# Minibinder mutants against a pyridoxamine 5'-phosphate oxidase family protein

The target is a pyridoxamine 5'-phosphate oxidase family protein from Eubacteriales.

Target sequence: MEELNFIALSNEIEEILKSQENIVLATCANNHVTARIINHINDGLTILFSTSRNSEKVEQIEQNPYVALAIGNLKIEAVAELFGHPKGHSLFLKEYPKKFPYLGEIYPENPNDLLIIAHPVKISLFKFMGKPCEDVLEMKNKRAYRRELN

Starting binder: SERARRAELARRILQMMDDLEANPLSSSDPAIQAKIEQVRSILAGDLLDVTEDELREAQRIARSIAKGS

The predicted pose of the binder on its target:
Amino acid sequence: MEELNFIALSNEIEEILKSQENIVLATCANNHVTARIINHINDGLTILFSTSRNSEKVEQIEQNPYVALAIGNLKIEAVAELFGHPKGHSLFLKEYPKKFPYLGEIYPENPNDLLIIAHPVKISLFKFMGKPCEDVLEMKNKRAYRRELN
Amino acid sequence: SERARRAELARRILQMMDDLEANPLSSSDPAIQAKIEQVRSILAGDLLDVTEDELREAQRIARSIAKGS
């Protein structure tokens, strides 16, 4: 296992999140796992998206806030926060329309809109550099390291 | 121009539909497939002829997809 620079790896992952328009979100409750694509923004490594409060993913998060997110070679283990209506979140209101200008009016006054904030716990980035490995961020300890996958 | 703006926004919405159809998580979901079909039907003609009402309806459906199932 090789120690890495936490800030450098964080910046690499943040750019991946910023450059991609959608991410897979997996949720689980009562031994039932579901997954779907959502259109996200990020604030650093924190992931934000708006959803319907009446959706299956929200019902599952209410019972179990631990979620997984994935895009390409990036895997995120996170804790989901049910923030409330997106109109109360100034950064989301500012940044979401910049990323998705083609979606039109972004915050109609729809009472069913719910902002979810995923707070990463552990992030893994799979790499093929002569052999399979992962670059890992552990958020609580602010550690970054590389491990070989054999 | 306004026609050019609407056409470009409509084109980007149709690109979103193509990307969703290419992803098995989206393409295997009948509710998502129905919404893709609705958007494609609204935007089926010449994109330079897309009306404001057609664009708004396509955008509404696209936003519902963006929120996830």
């Amino acid at each position: 296992m090789e120690e890495l620079n936490f800030i450098a790896l964080s910046n690499e992952i943040e750019e991946i999140l910023k450059s991609q328009e959608n991410i897979v979100l997996a949720t689980c409750a009562n031994n039932h796992v579901t997954a779907r694509i959502i259109n996200h923004i990020n604030d650093g490594l924190t992931i934000l998206f708006s959803t319907s409060r009446n959706s299956e993913k929200v019902e599952q998060i209410e019972q179990n806030p631990y979620v997984a997110l994935a895009i390409g070679n990036l895997k995120i283990e996170a804790v989901a926060e049910l923030f409330g209506h997106p109109k109360g979140h100034s950064l989301f209101l500012k940044e979401y329309p910049k990323k998705f200008p083609y979606l039109g009016e972004i915050y109609p006054e729809n009472p069913n809109d719910l902002l979810i904030i995923a707070h990463p716990v552990k992030i893994s980035l799979f790499k093929f550099m002569g052999k399979p490995c992962e670059d890992v961020l552990e958020m609580k300890n602010k550690r970054a390291y590389r491990r070989e996958l054999n | 121009s306004e026609r050019a703006r609407r056409a470009e926004l409509a084109r980007r919405i149709l690109q979103m539909m193509d990307d969703l159809e290419a992803n098995p998580l989206s393409s295997s979901d009948p509710a998502i497939q129905a919404k893709i079909e609705q958007v494609r039907s609204i935007l089926a003609g010449d994109l330079l002829d897309v009306t404001e009402d057609e664009l708004r309806e396509a955008q509404r459906i696209a936003r519902s997809i963006a929120k996830g199932s």

Every structure and outcome here comes from prediction, and none has been measured.

## Mutant 1

Q: In the starting binder, K67 of helix 4 touches target S50 and T51, hydrogen-bonds through its backbone to T51 and K57, and forms a salt bridge with D113. How does K67->E fare?

A: It ranks lower than the start, which remains the current lead. E67 keeps T51 and adds a backbone bond to S52, but loses S50 and K57. Its negative charge probably repels nearby D113.

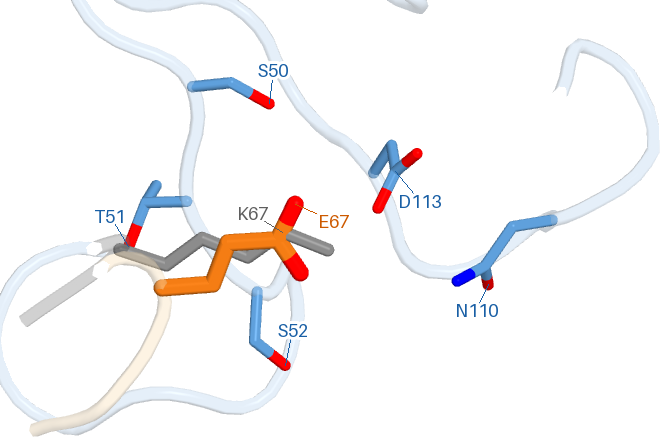
K67->E near target S50, T51 and D113, with the old side chain gray, the new one orange and target residues blue. These views use one predicted model apiece and draw its polar contacts as dashes; the description keeps to bonds found in a majority of the models.

## Mutant 2

Q: Binder S26, in helix 2, only grazes target I37. What does S26->D do?

A: The mutant comes out behind in the prediction. D26 rests against I37, while binder S69 loses its bond to target R36. A carboxylate likely makes a poor neighbor for a hydrophobic side chain.

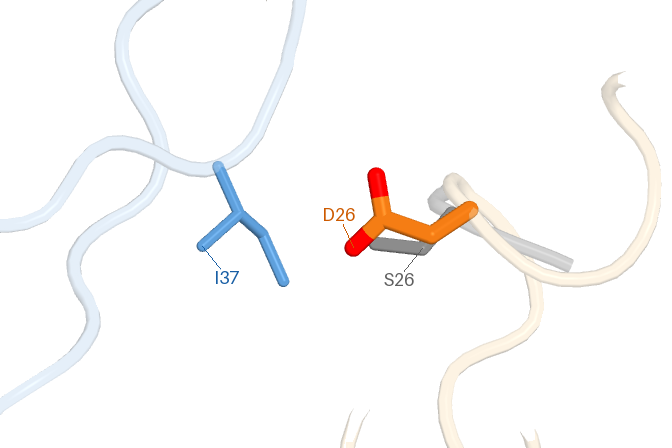
S26->D beside target I37.

## Mutant 3

Q: Binder M16, in helix 1, lies against target Y102. What follows from M16->I?

A: It is predicted to be severely damaging. I16 still touches Y102, but binder A66 loses its backbone bond to target N39, and binder K67 leaves target S50. A short, branched side chain may fit less well than a long, flexible one.

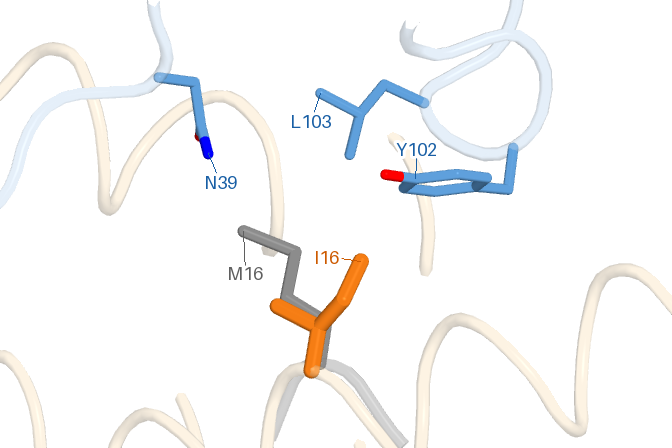
M16->I with target N39, Y102 and L103.

## Mutant 4

Q: Binder Q59, in helix 4, hydrogen-bonds to the backbone of target Y102 and touches L103. How does Q59->S compare?

A: The mutation is predicted to be tolerated, with no real gain, and is not kept. S59 gives up L103 but preserves the bond to Y102, suggesting that a small polar residue can suffice.

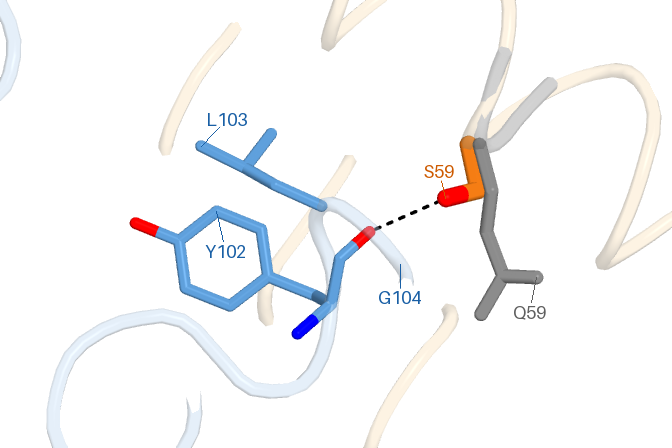
Q59->S with target Y102, L103 and G104.

## Mutant 5

Q: Binder I13, in helix 1, sits against target Y102. What happens with I13->W?

A: The mutant ranks far lower. The prediction cannot place it reliably on the target, so its contacts are unknown. Tryptophan may simply be too bulky here.

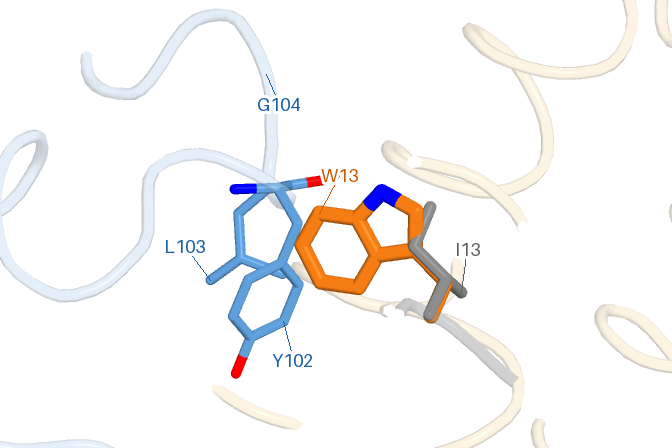
I13->W overlaid on the current lead's pose, near target Y102 and L103.

## Mutant 6

Q: The binder's last residue, S69, hydrogen-bonds through its backbone to target R36 and K57. What is the effect of S69->Q?

A: It ranks higher and becomes the current lead. Q69 keeps those bonds, and binder L25 now reaches target R36, although binder K67 loses its bond to target K57. These small shifts do not clearly explain the gain.

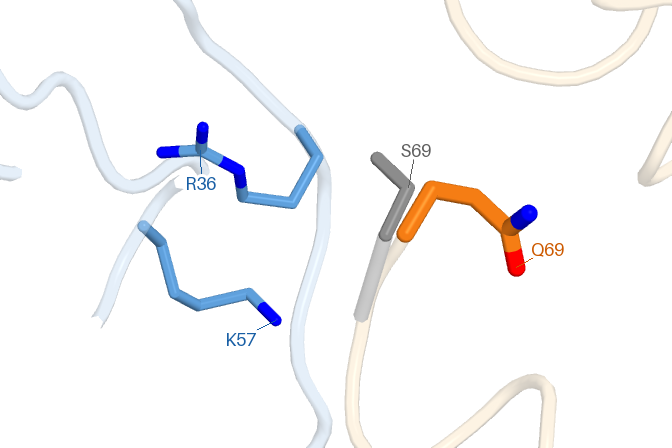
S69->Q with target R36 and K57.

## Mutant 7

Q: Binder Q59 still bonds to the target's Y102 backbone and touches L103. Where does Q59->R rank?

A: It ranks lower than the current lead. R59 adds a bond to the P101 backbone and leans on Y102, but binder R63 loses target E105. The longer side chain may disturb its neighbor in helix 4.

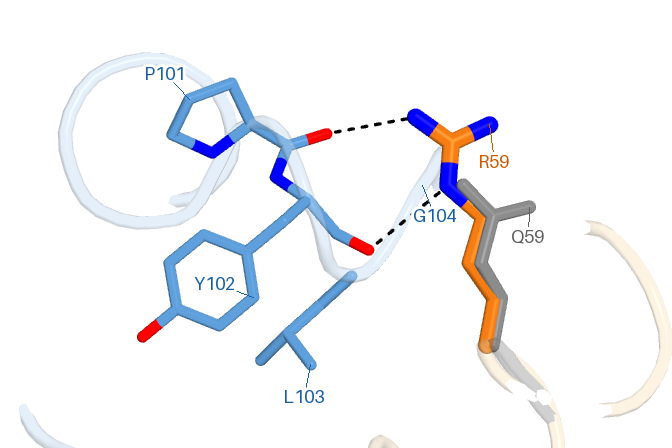
Q59->R with target P101, Y102 and L103.

## Mutant 8

Q: Binder I13 offers target Y102 a nonpolar surface. How does I13->N do?

A: The prediction puts it behind. N13 trades that packing for a hydrogen bond to the Y102 backbone. The aromatic ring probably favors an aliphatic partner at this position.

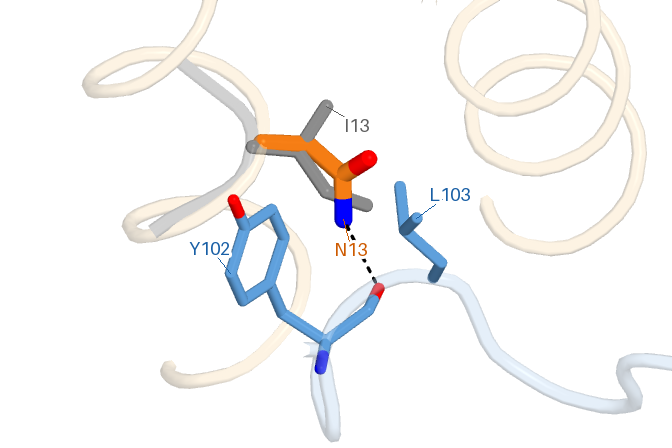
I13->N with target Y102 and L103.

## Mutant 9

Q: Binder R12, in helix 1, touches target Y102, while binder Q59 engages Y102 and L103. What do R12->Y and Q59->A do together?

A: The pair is predicted to be damaging. The binder shifts position, with Y12 meeting L103 and A59 touching Y102 and L103 without a hydrogen bond. Binder I13 leaves target Y102, and binder L25 leaves target V24 and R36. The shift may be the cost, but neither mutation can be blamed alone.

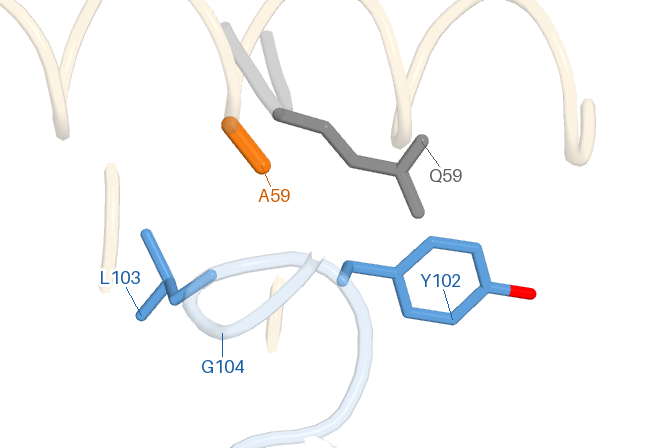
Q59->A with target Y102, L103 and G104.

## Mutant 10

Q: Binder A66, in helix 4, touches target N39 and shares a backbone hydrogen bond with it. What comes of A66->F?

A: This mutation is predicted to be advantageous and joins Q69 in the current lead. F66 loses the backbone bond but spreads across target I37, I38 and N39. Its ring likely covers hydrophobic surface that alanine cannot reach.

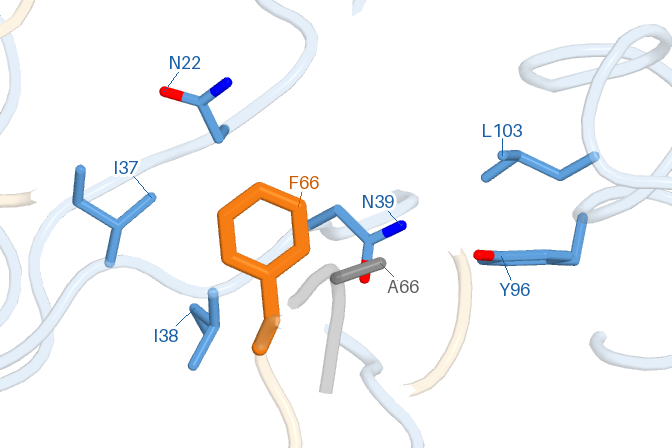
A66->F with target I37, I38 and N39.

## Mutant 11

Q: With F66 in place, binder Q59 still engages target Y102 and L103. How does Q59->R fare in this setting?

A: It comes out far behind in the prediction. R59 bonds to the P101 and Y102 backbones and touches Y102, L103 and G104, while binder L25 loses target I37. Arginine may again strain the fit, though the contacts do not explain so large a drop.

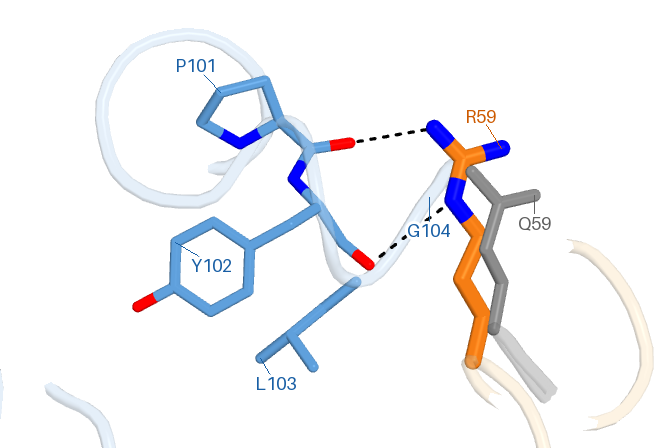
Q59->R with target P101, Y102, L103 and G104.

## Mutant 12

Q: Binder K67 now touches target S50 and T51, makes backbone bonds to T51, S52 and K57, and pairs with D113. What does K67->L do?

A: The mutant ranks far lower. L67 retains the backbone bonds but loses S50 and the salt bridge to D113, which this version of the binder appears to depend on.

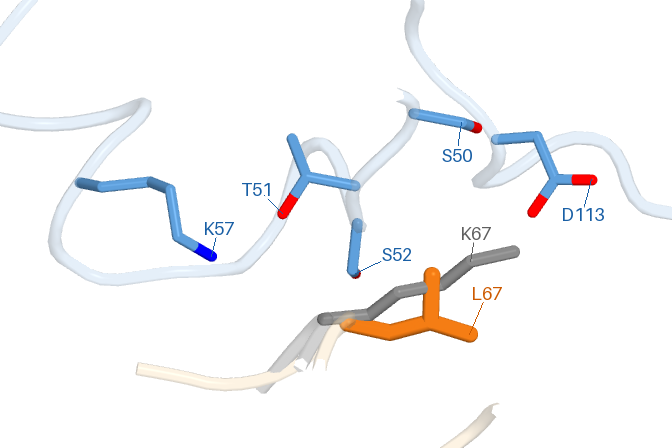
K67->L with target S50, T51 and D113.

## Mutant 13

Q: Binder I13 and M16 both rest against target Y102. What is the result of I13->L together with M16->R?

A: The pair comes out ahead in the prediction, and both enter the current lead. L13 stays on Y102. R16 lies along E21 and Y102 and hydrogen-bonds to the E21 backbone, N22, N39 and Y102. This polar network plausibly helps, but the comparison cannot separate the two mutations.

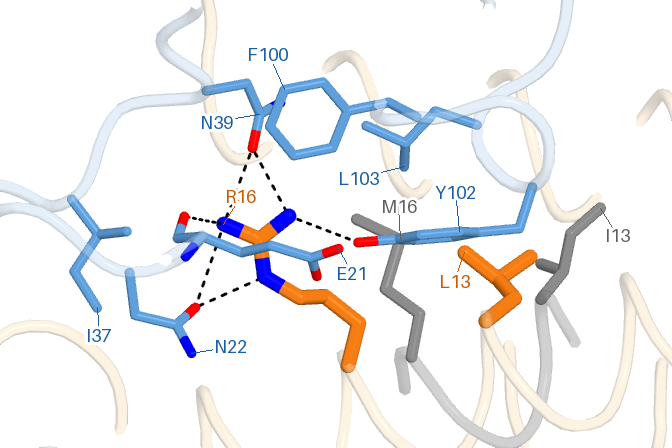
M16->R and I13->L with target E21, N22, N39 and Y102.

## Mutant 14

Q: In this lead, binder K67 contacts target T51, S52 and D113, but no longer S50 or K57. How does K67->L compare here?

A: It ranks about level and is not kept. L67 loses the salt bridge but regains a backbone bond to K57. Perhaps the new contacts in helix 1 make lysine less necessary, so one mutation can fare differently in different backgrounds.

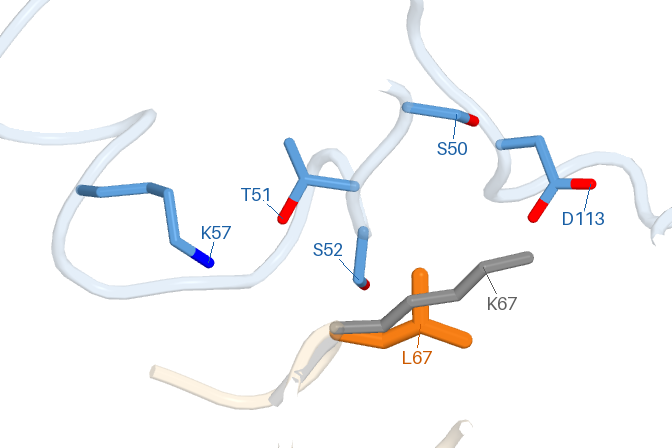
K67->L with target T51, S52, K57 and D113.

## Mutant 15

Q: Binder R12 currently touches target P101 and Y102. What does R12->L change?

A: It is predicted to be tolerated, and the current lead stays as it is. L12 keeps Y102 but not P101, and binder R16 forms a salt bridge with target E21. Position 12 seems to contribute packing more than charge at this stage.

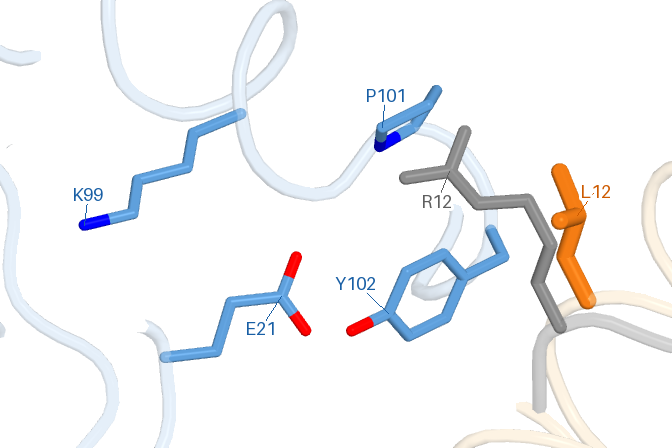
R12->L with target E21, P101 and Y102.

## Mutant 16

Q: Binder R16 links target E21, N22, N39 and Y102. What happens with R16->M while L13 stays?

A: The mutant ranks far lower. M16 touches only Y102 and L103, the hydrogen bonds vanish, and binder L13 loses Y102. This isolates arginine's role and suggests that it, more than leucine, drives the gain in mutant 13.

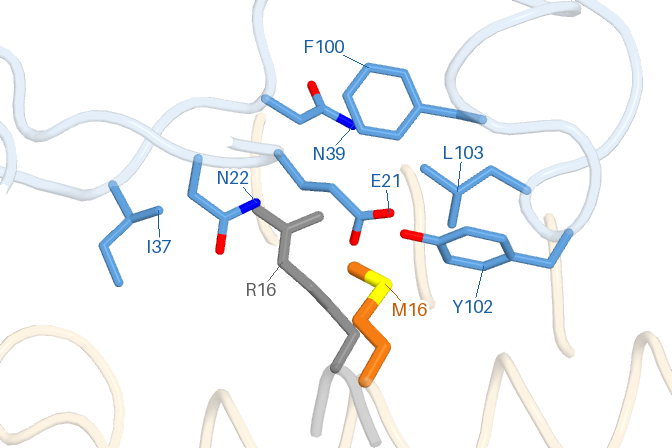
R16->M with target E21, N22, N39 and Y102.

## Mutant 17

Q: Binder N23, in a loop, touches target I37. Binder Q59 bonds to the target's Y102 backbone and touches Y102, L103 and G104. How do N23->V and Q59->I fare together?

A: They come out behind in the prediction. V23 stays on I37, while I59 meets Y102, L103 and I106 without the hydrogen bond. Losing that bond may matter, but neither mutation is tested alone.

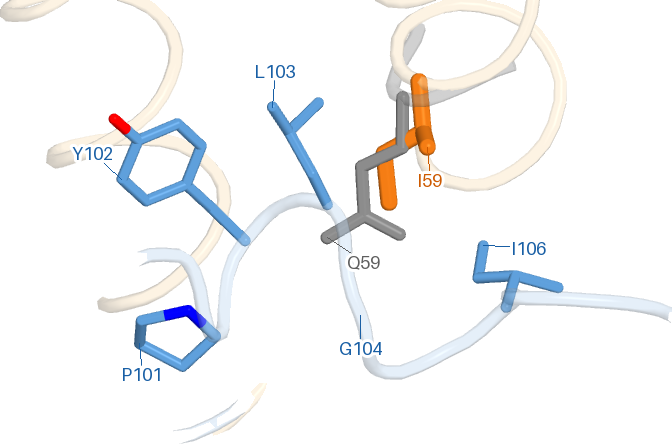
Q59->I with target Y102, L103 and I106.

## Mutant 18

Q: Binder L20, in helix 1, sits against target I37. What is the effect of L20->I?

A: The ranking is essentially unchanged, so L20 stays. I20 also touches I37, which seems to accept either aliphatic shape.

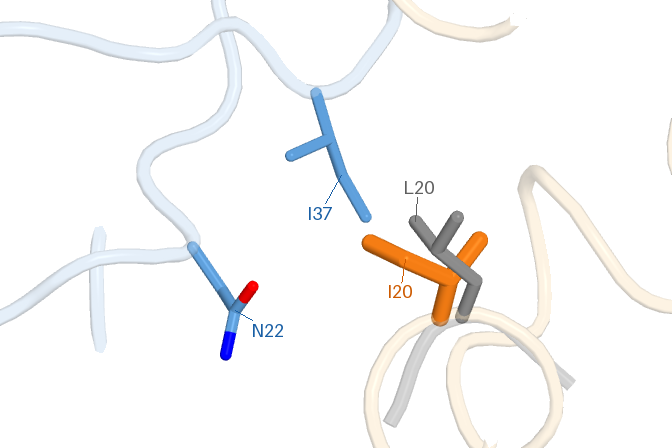
L20->I with target N22 and I37.

## The final design

The best design is mutant 13, which carries I13->L, M16->R, A66->F and S69->Q. It ranks far higher than the start, and its interface is predicted with confidence.

Final binder: SERARRAELARRLLQRMDDLEANPLSSSDPAIQAKIEQVRSILAGDLLDVTEDELREAQRIARSIFKGQ

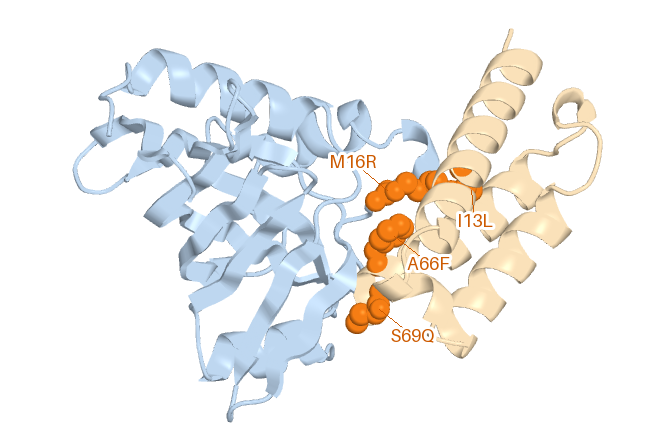
The final complex, with the target pale blue, the binder pale orange and the side chains that differ from the start as orange spheres.

## What the predictions favor

Target Y102 is the hub, surrounded by binder L9, R12, L13, R16 and Q59. The predictions favor arginine at binder position 16, where it also reaches target E21, N22 and N39. They favor a medium aliphatic residue at 13, while 12 accepts arginine or leucine. At 59, glutamine or serine preserves the bond to the target's Y102 backbone, and binder R63 holds neighboring target L103.

Around target I37, the predictions favor phenylalanine at binder position 66 and leucine or isoleucine at 20. At the binder's tail, they favor glutamine at 69, beside target R36 and K57. Lysine at 67, facing target D113, is the safer choice, since leucine matches it only once L13 and R16 are present.

The predictions argue against acidic residues at binder positions 26 and 67, tryptophan or asparagine at 13, isoleucine or methionine at 16, and arginine at 59, despite its extra contacts.